The surface covered by the binder is a largely helical patch on an ImmA/IrrE family metallo-endopeptidase from Brachybacterium, where aromatic and aliphatic side chains lie beside polar ones. The binder is a nanobody. All structures and binding outcomes here are computed, and none has been checked by experiment.

Target sequence: MDQPDQARWHEGVQIISVRHGMSERRTVSVIAHELGHWWHADWCSTGAGERRAWRFAGQLLVDPVEYAAAEQEHPSAGAIARALGVLTDVIHGYRATLRA

Starting nanobody: QVQLQESGGGLVQAGGSLRLSCAASGTISDFKFEGWYRQAPGKQREWVAGINSEGITEYADFVKGRFTISRDNAKNTVFLQMNSLKPEDTAVYYCNRVGISNGIISTPWGKGTQVTVSS

Co-folded model of the target and the binder:
């Protein structure tokens, strides 16, 4: 029990999913969202900060080629999210960057 | 393992310009984001600007069009062109990148470069 924090940095999603009883798609999405808050240095933000963090997660996790293929078969954000292994909020964030 | 090195800082009079560079070396992998932050004495580090792997840029509100972030993919280098500098821009400027490699998110920091703007 000497170096648990290093394991989190190197093997994160699977370990976090098991330890917290979460699906891997939820785990990866939550981590990316929290990285978005960290990236913008906006831990005190609420509404706008949340929107920025989900846009960040979308840009980090969603490959444009895979998104386009999934959109052809699954027009709803929820179905696309399942196909790409992320939460729906990640897809909403990705779509928001496309409009910009 | 990626190493980041900033350069281009220095002393400049108010109204002047500087161009900061952030060169990446080591085991280069795909990045998703690269950005600039700054920290003045006695203040918290703050985000200045970012650019993603597709070239989409964003800026902190205080930039007000004075700074431009850009990237030269051939040299694996990101730049911050700073124009119309003000004394309140005085800070150590750091670059940082976010990348994913083998399912691990990596967020290396540079060592920083001092920018001093005299009135």
């Amino acid at each position: 029990m000497d170096q648990p924090d290093q394991a989190r940095w190197h093997e994160g999603v699977q370990i976090i999913s098991v330890r917290h009883g979460m699906s891997e798609r939820r785990t990866v999405s939550v981590i990316a969202h929290e990285l978005g808050h960290w990236w913008h240095a906006d831990w005190c933000s609420t509404g706008a900060g949340e929107r920025r963090a989900w846009r960040f997660a979308g840009q980090l996790l969603v490959d444009p080629v895979e998104y386009a293929a999934a959109e052809q078969e699954h027009p709803s954000a929820g179905a696309i999210a399942r196909a790409l292994g992320v939460l729906t909020d990640v897809i909403h964030g990705y779509r928001a960057t496309l409009r910009a | 393992q990626v190493q980041l090195q900033e350069s281009g800082g220095g002393l400049v009079q108010a109204g002047g310009s500087l161009r900061l560079s952030c060169a990446a070396s080591g085991t280069i992998s795909d990045f998703k984001f690269e950005g600039w932050y700054r920290q003045a004495p006695g203040k918290q580090r703050e985000w200045v600007a970012g650019i993603n792997s597709e070239g989409i840029t964003e800026y902190a509100d205080f930039v007000k069009g004075r700074f431009t972030i850009s990237r030269d993919n051939a040299k694996n280098t990101v730049f911050l062109q700073m124009n119309s500098l003000k004394p309140e821009d005085t800070a150590v400027y750091y670059c940082n990148r976010v990348g994913i490699s083998n399912g691990i998110i990596s967020t290396p920091w540079g060592k920083g470069t001092q920018v001093t703007v005299s009135s």

Numbering runs sequentially along each chain, without an antibody scheme. Target residues are labelled as such; all others belong to the nanobody. Each step mutates the parent, meaning the best design so far.

At the start, Phe33 in CDR1 lies against target Trp39, Phe56, Gln59 and Leu60. Framework Tyr37 hydrogen-bonds to the backbone of target Trp39, and Asn52 and Glu58 in CDR2 bond to target Gln59 and His40, respectively. CDR3 adds hydrophobic contacts.

Q: Is the Gly50Ala + Glu54Lys + Ile104Val variant predicted to bind the target more strongly?

A: No, it appears to bind far more weakly. In the parent, Gly50 and Glu54 of CDR2 and Ile104 of CDR3 only graze target Trp39, Pro64 and Trp9, respectively. The variant has no reliable placement, and such faint contacts do not explain why.

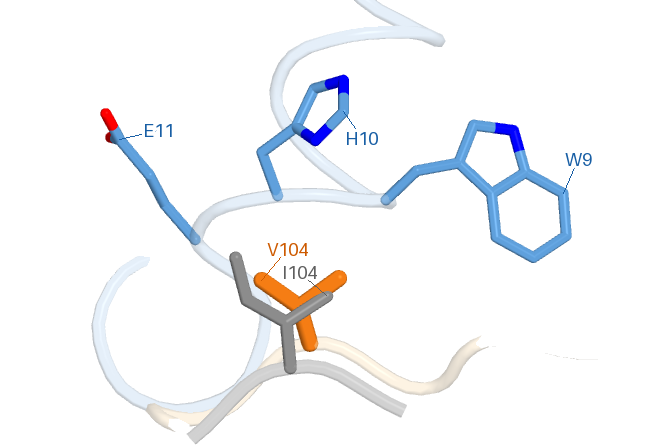
Ile104Val overlaid on the parent's pose near target Trp9, His10 and Glu11, with the old side chain gray, the new one orange and target residues blue. Only one of the repeated predictions is pictured each time, with dashes for its possible hydrogen bonds; the text goes by what most predictions agree on, which may be fewer bonds.

Q: What consequence does Phe33Tyr + Val98Leu + Ile104Val have for predicted binding?

A: It becomes weaker. Tyr33 gains a hydrogen bond to the backbone of target Phe56 but leaves target Leu60. In CDR3, Leu98 reaches target Leu35, Ile105 loses that same residue, and Val104 has no steady partner. The new bond may not repay the lost hydrophobic contact.

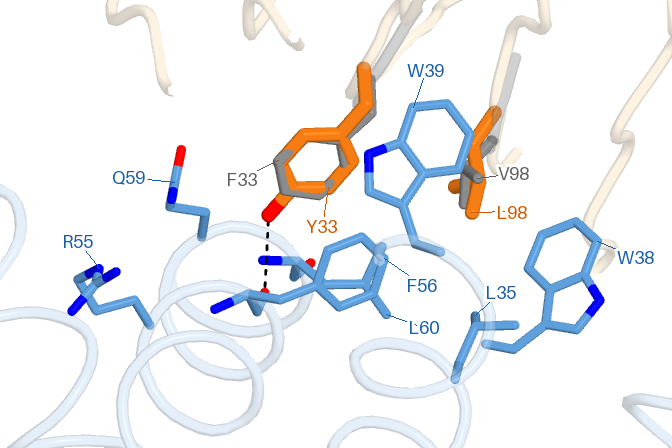
Phe33Tyr and Val98Leu beside target Leu35, Trp39, Phe56 and Leu60.

Q: If Phe33Ser + Gly35Glu + Asn96Gly were made, would predicted binding suffer?

A: Yes, severely, and no convincing complex emerges. Serine is probably too small and polar to replace Phe33 against target Trp39 and Phe56. Gly35 in CDR1 and Asn96 in CDR3 both skim target Trp39, so a glutamate at 35 may also force charge against that ring.

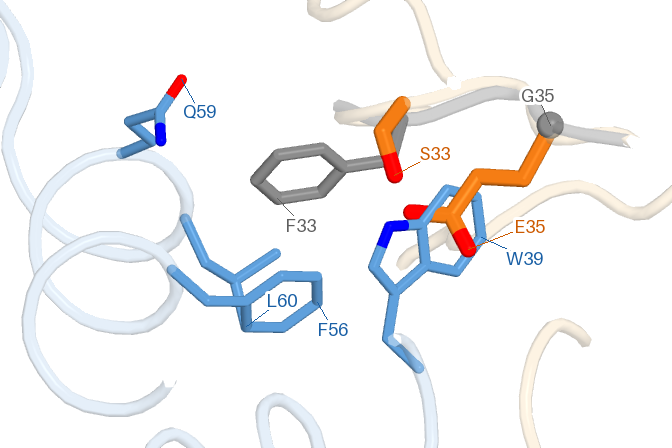
Phe33Ser and Gly35Glu superimposed on the parent's pose, with target Trp39, Phe56, Gln59 and Leu60.

Q: Is Gly35Val + Ile56Tyr + Ile100Leu expected to strengthen binding?

A: No, binding looks much weaker, with the pose unresolved. Ile100 in CDR3 rests on target Leu60, and leucine preserves its chemistry. The other mutations add bulk where Gly35 and CDR2's Ile56 brush target Trp39 and Gln59, so crowding is plausible.

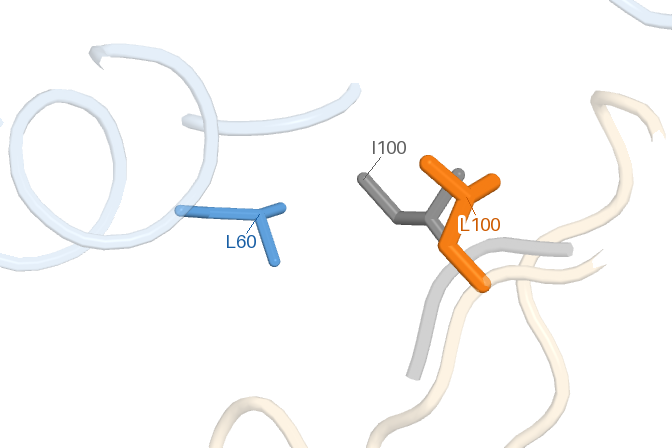
Ile100Leu next to target Leu60, drawn on the parent's pose.

Q: How does Phe33Trp + Gly35Leu + Ile105Thr affect predicted binding?

A: It weakens greatly, leaving no dependable pose. Both CDR1 mutations enlarge side chains facing target Trp39, while threonine makes a hydrophobic partner of target Leu35 more polar. Different replacements for Gly35 keep accompanying large losses, which suggests little room there.

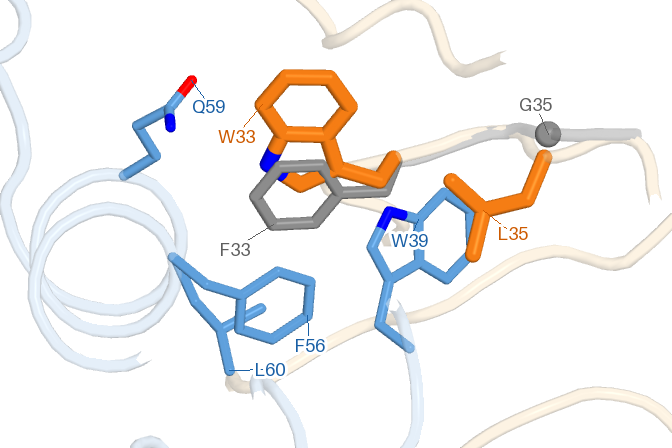
Phe33Trp and Gly35Leu overlaid on the parent's pose against target Trp39, Phe56, Gln59 and Leu60.

Q: With Gly50Gln + Asn102Tyr + Ile104Val, would predicted binding suffer?

A: No, it would improve greatly, and this variant becomes the parent. Where Gly50 offered no side chain, Gln50 hydrogen-bonds to target Trp39 and His40. In CDR3, the previously unengaged position 102 now meets target Asp5, and Val104 settles on target Leu35.

The nanobody also shifts. Glu58 gives up its bond to target His40 for a salt bridge with target Arg55 and a hydrogen bond to target Gln59. Framework Trp47 gains target Arg52 and Val98 gains target Phe56, while Ile105 and Thr107 lose target Leu35 and Trp38. Glutamine's reach and its amide, which both donates and accepts hydrogen bonds, seem well suited to the target's ring nitrogens, but no mutation can be credited alone.

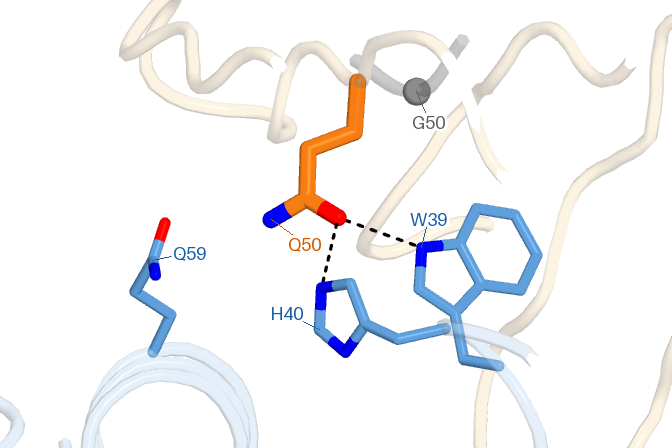
Gly50Gln with target Trp39, His40 and Gln59.

Q: Is the Gly35Val + Glu58Arg + Ser101Arg variant predicted to bind more strongly?

A: No, far more weakly, and its position is uncertain. Arg58 puts a positive charge where glutamate paired with target Arg55, probably causing repulsion. Valine again fills position 35, and any benefit from an arginine at 101, near target Asp5, fails to compensate.

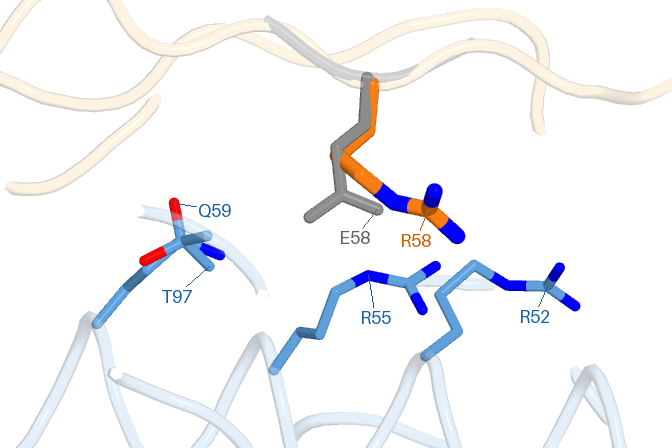
Glu58Arg placed on the parent's pose among target Arg52, Arg55, Gln59 and Thr97.

Q: What does Ile100Leu + Tyr102Ile + Val104Leu do to predicted binding?

A: It is essentially unchanged, so the parent stays. Leu100 and Leu104 retain target Leu60 and Leu35, respectively, and both add target Trp9. However, Ile102 scarcely reaches target Asp5, and Val98 loses target Trp38. Gains and losses may cancel, and this part of CDR3 seems tolerant of aliphatic swaps.

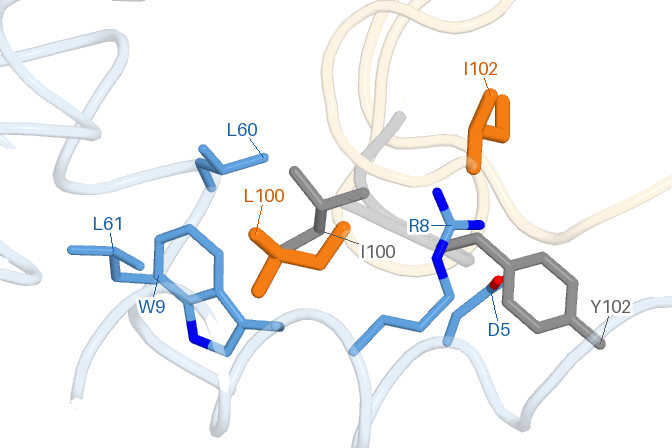
Ile100Leu and Tyr102Ile near target Asp5, Trp9 and Leu60.

Q: If Asn52Leu + Val98Ile + Tyr102Leu were made, would predicted binding suffer?

A: No, it would hold steady, and the parent is kept. Leu52 replaces a hydrogen bond to target Gln59 with nonpolar contact. Ile98 keeps target Trp38, Trp39 and Phe56, and Leu102 keeps target Asp5, although Trp47 and Glu58 lose packing against target Arg52 and Arg55. Neither the amide at 52 nor the ring at 102 seems essential.

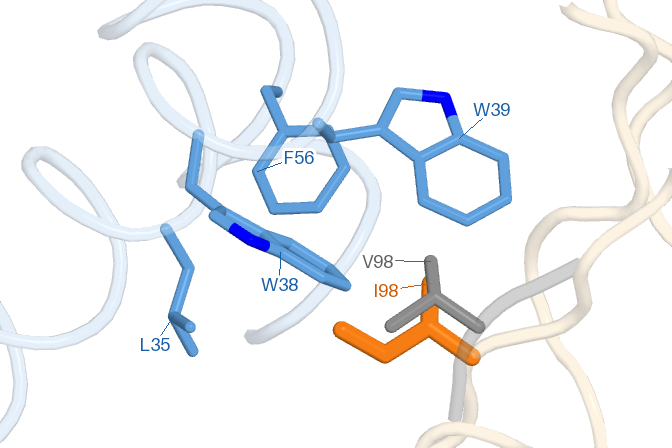
Val98Ile among target Leu35, Trp38, Trp39 and Phe56.

Q: Is Glu58Gly + Gly103Asp + Val104Ile predicted to tighten binding?

A: No, it appears to loosen it greatly. Gly58 abandons target Arg55 and Gln59. In a shifted pose, CDR3's Asp103 forms a salt bridge with target Arg19, and Ile104 adds target Val18. Meanwhile Val98 loses target Trp38 and Phe56, and Tyr102 loses target Asp5. The new ion pair is apparently a poor exchange.

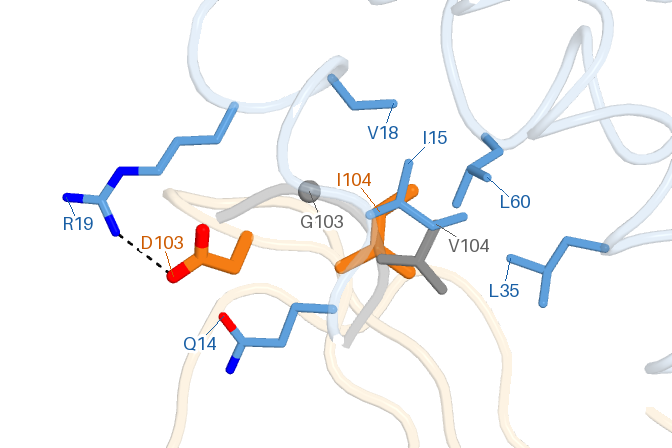
Val104Ile and Gly103Asp near target Val18, Arg19 and Leu35, with the parent laid onto the new pose.

Q: What consequence does Lys32Leu + Glu58Trp + Arg97Leu have for predicted binding?

A: It becomes much weaker, with no trustworthy model of the complex. Tryptophan cannot reproduce the salt bridge from Glu58 to target Arg55. Leucines also replace CDR1's Lys32, which leans on target Leu60, and CDR3's Arg97, which grazes target Trp39, so the cause may be shared.

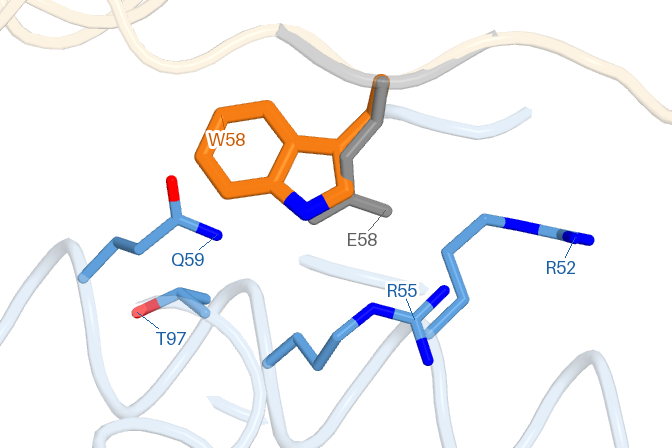
Glu58Trp superimposed on the parent's pose beside target Arg52, Arg55 and Gln59.

Q: Would Glu58Arg + Ile100Val + Ser101Ile harm predicted binding?

A: Yes, badly, and the nanobody finds no clear seat. Valine shortens a side chain resting on target Leu60, and Ile101 brings a hydrophobic group near target Asp5. The charge reversal facing target Arg55 now fails with different companions, making it the leading suspect.

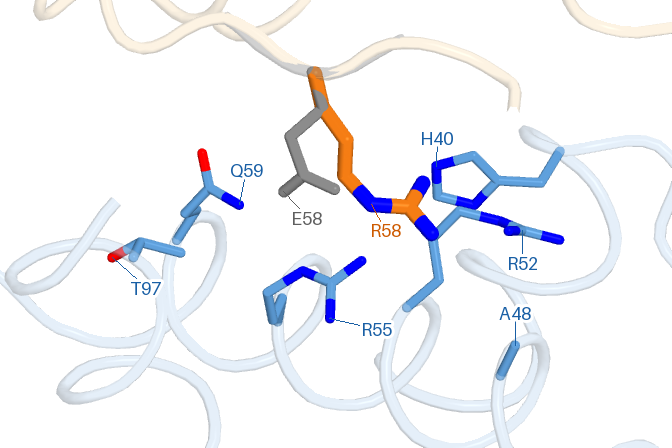
Glu58Arg overlaid on the parent's pose, with target His40, Arg52, Arg55 and Gln59.

Q: Is the Phe33Leu + Glu58Pro + Ile100Leu variant expected to bind more strongly?

A: No, it appears far weaker, and its orientation is in doubt. Proline removes the acid that engages target Arg55 and Gln59 and may distort the backbone. Leu100 has already been tolerated, while any cost of losing the Phe33 ring against target Trp39 and Phe56 cannot be separated out.

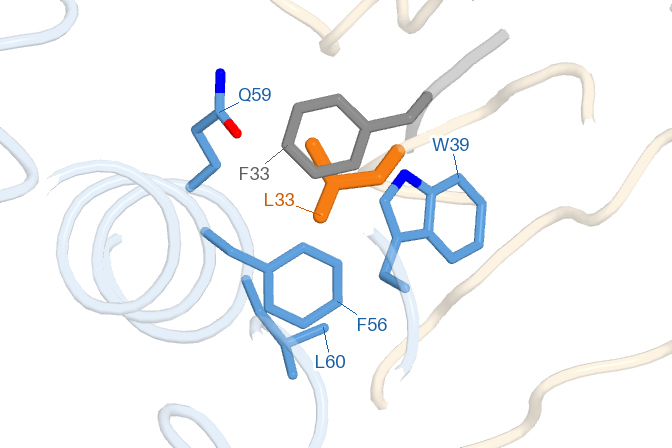
Phe33Leu with target Trp39, Phe56, Gln59 and Leu60.

Q: How does predicted binding respond to Asn52Ser + Ile56Asn + Val104Tyr?

A: It drops sharply, with no credible binding mode. Serine may be too short to reach target Gln59, and asparagine removes the hydrophobic side chain that now rests on target Thr97. Tyrosine could be too bulky against target Leu35, where valine and leucine both fit.

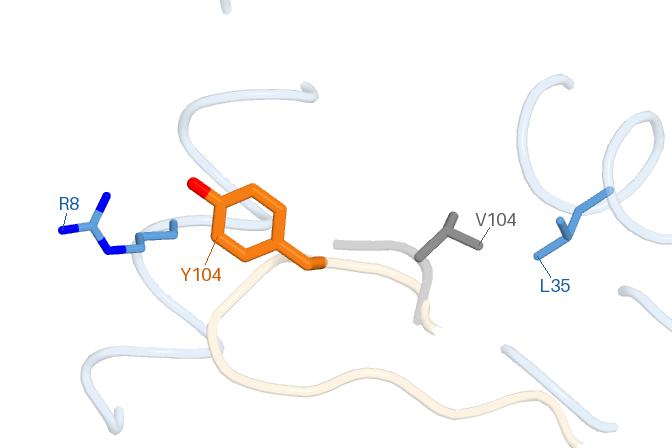
Val104Tyr drawn on the parent's pose near target Arg8 and Leu35.

Q: If Lys32Ser + Val98Ile + Ser106Gly were made, would predicted binding suffer?

A: Yes, it would. Ser32 hardly reaches target Leu60, and Gly106 in CDR3 gives up target Trp38. As the pose moves, Ile98 exchanges target Trp38 for target Leu35, while Tyr102 and Val104 lose their partners. Since Ile98 was tolerated earlier, the shortened side chains are likelier causes.

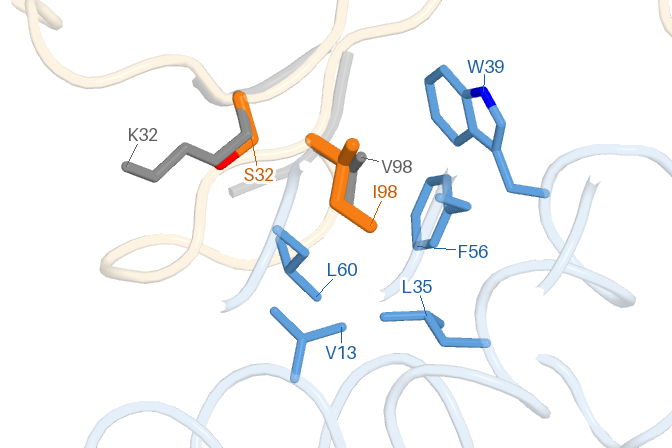
Val98Ile and Lys32Ser near target Leu35, Trp39, Phe56 and Leu60, with the parent laid onto the new pose.

Q: Is Glu34Gln + Gln50Arg + Asn52Asp predicted to give stronger binding?

A: No, much weaker, and the docking is unreliable. Glu34 in CDR1 only skims target Trp39, but the other mutations replace neutral amides bonded to target Trp39, His40 and Gln59 with charges. Arginine is longer than glutamine and its side chain cannot accept hydrogen bonds, so it may suit position 50 poorly.

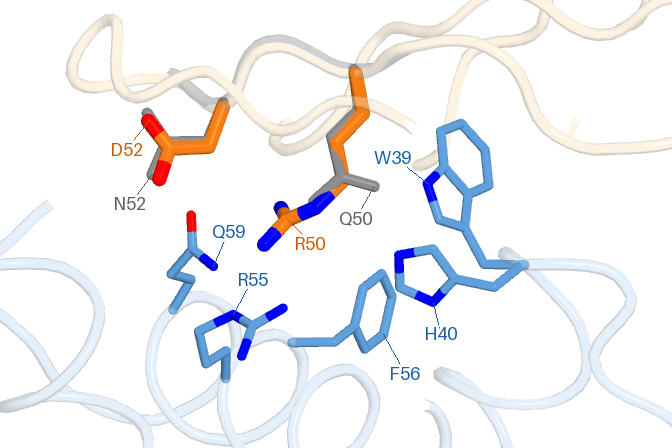
Gln50Arg and Asn52Asp overlaid on the parent's pose beside target Trp39, His40 and Gln59.

Q: What consequence does Ser29Tyr + Phe33Ile + Glu34Met have for predicted binding?

A: It becomes stronger, and these CDR1 mutations are carried forward. Ile33 keeps target Trp39, Phe56 and Gln59, so an aromatic ring appears unnecessary. Position 29 remains without a steady partner, and Met34 only grazes target Trp39, as glutamate did.

The pose adjusts, bringing Asn52 snugly against target Gln59 and Glu54 onto target Pro64. Val98 loses target Trp38, and Glu58 loses packing on target Arg55 but retains the salt bridge. The gain may come from this reseating, as the mutated residues' own contacts do not explain it.

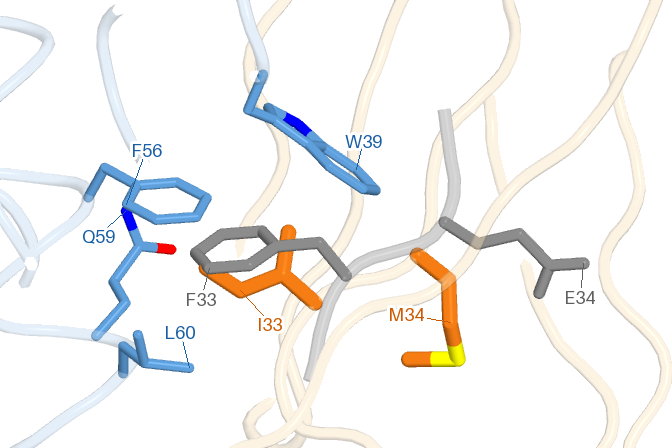
Phe33Ile and Glu34Met with target Trp39, Phe56, Gln59 and Leu60.

Q: With Asn52Phe + Ile100Leu + Ser106Asp, would predicted binding suffer?

A: Yes, it would decline. Phe52 lies on target Gln59 and Thr97 without a hydrogen bond, Leu100 adds target Leu61, and Asp106 loses a faint touch on target Trp38. In the altered pose, Lys32 bonds to the backbone of target Gln59 and Val62, but Ile33 moves from target Gln59 to target Leu60, and Glu58 loses its bond to target Gln59. Leucine was tolerated at 52, so the ring's bulk may matter more than the missing amide.

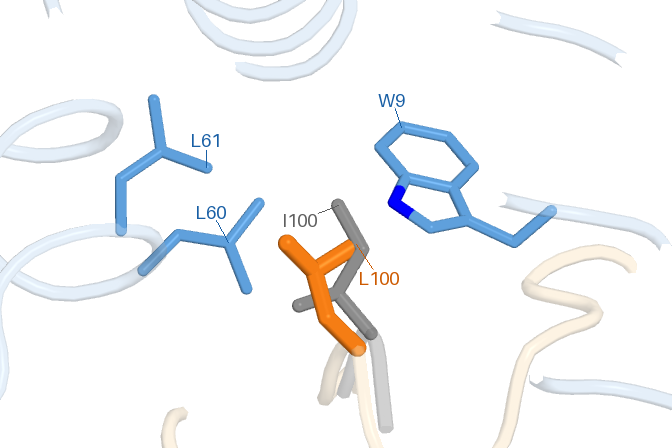
Ile100Leu beside target Trp9, Leu60 and Leu61.

The best design overall is the product of step 17, carrying Ser29Tyr + Phe33Ile + Glu34Met + Gly50Gln + Asn102Tyr + Ile104Val. It is predicted to bind far better than the start, with moderate confidence in the modelled interface.

Final nanobody: QVQLQESGGGLVQAGGSLRLSCAASGTIYDFKIMGWYRQAPGKQREWVAQINSEGITEYADFVKGRFTISRDNAKNTVFLQMNSLKPEDTAVYYCNRVGISYGVISTPWGKGTQVTVSS

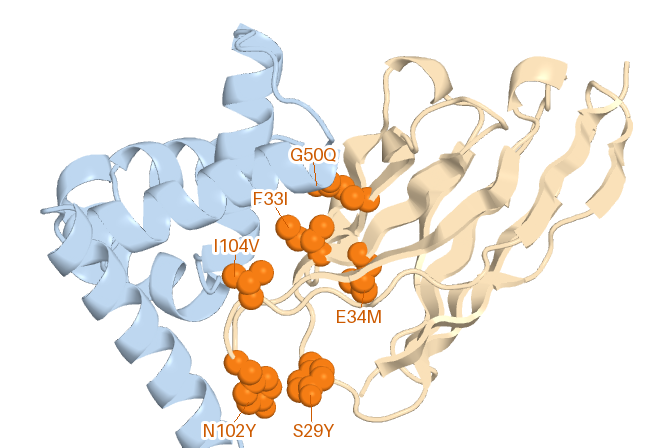
The final complex, with the target pale blue, the nanobody pale orange and side chains that differ from the start as orange spheres.

Because every step combines mutations, preferences at single positions remain inferences. The predictions favor hydrophobic cover of target Trp39 and Phe56, supplied by Ile33 and by valine or isoleucine at 98, with Tyr37 bonding to the backbone of target Trp39. Medium aliphatic side chains suit position 100, against target Trp9 and Leu60, and position 104, against target Leu35. Lys32 and Ile56 are worth keeping against target Leu60 and Thr97.

On the polar side, the predictions favor glutamine at 50 for target Trp39 and His40, glutamate at 58 for target Arg55 and Gln59, and asparagine or leucine at 52 against target Gln59. They disfavor any side chain tried at 35, every tested replacement of Glu58, charge at 50 or 52, and bulky rings at 52 or 104. New contacts at the rim do not appear to repay disturbing the core around target Trp39, Phe56 and Gln59.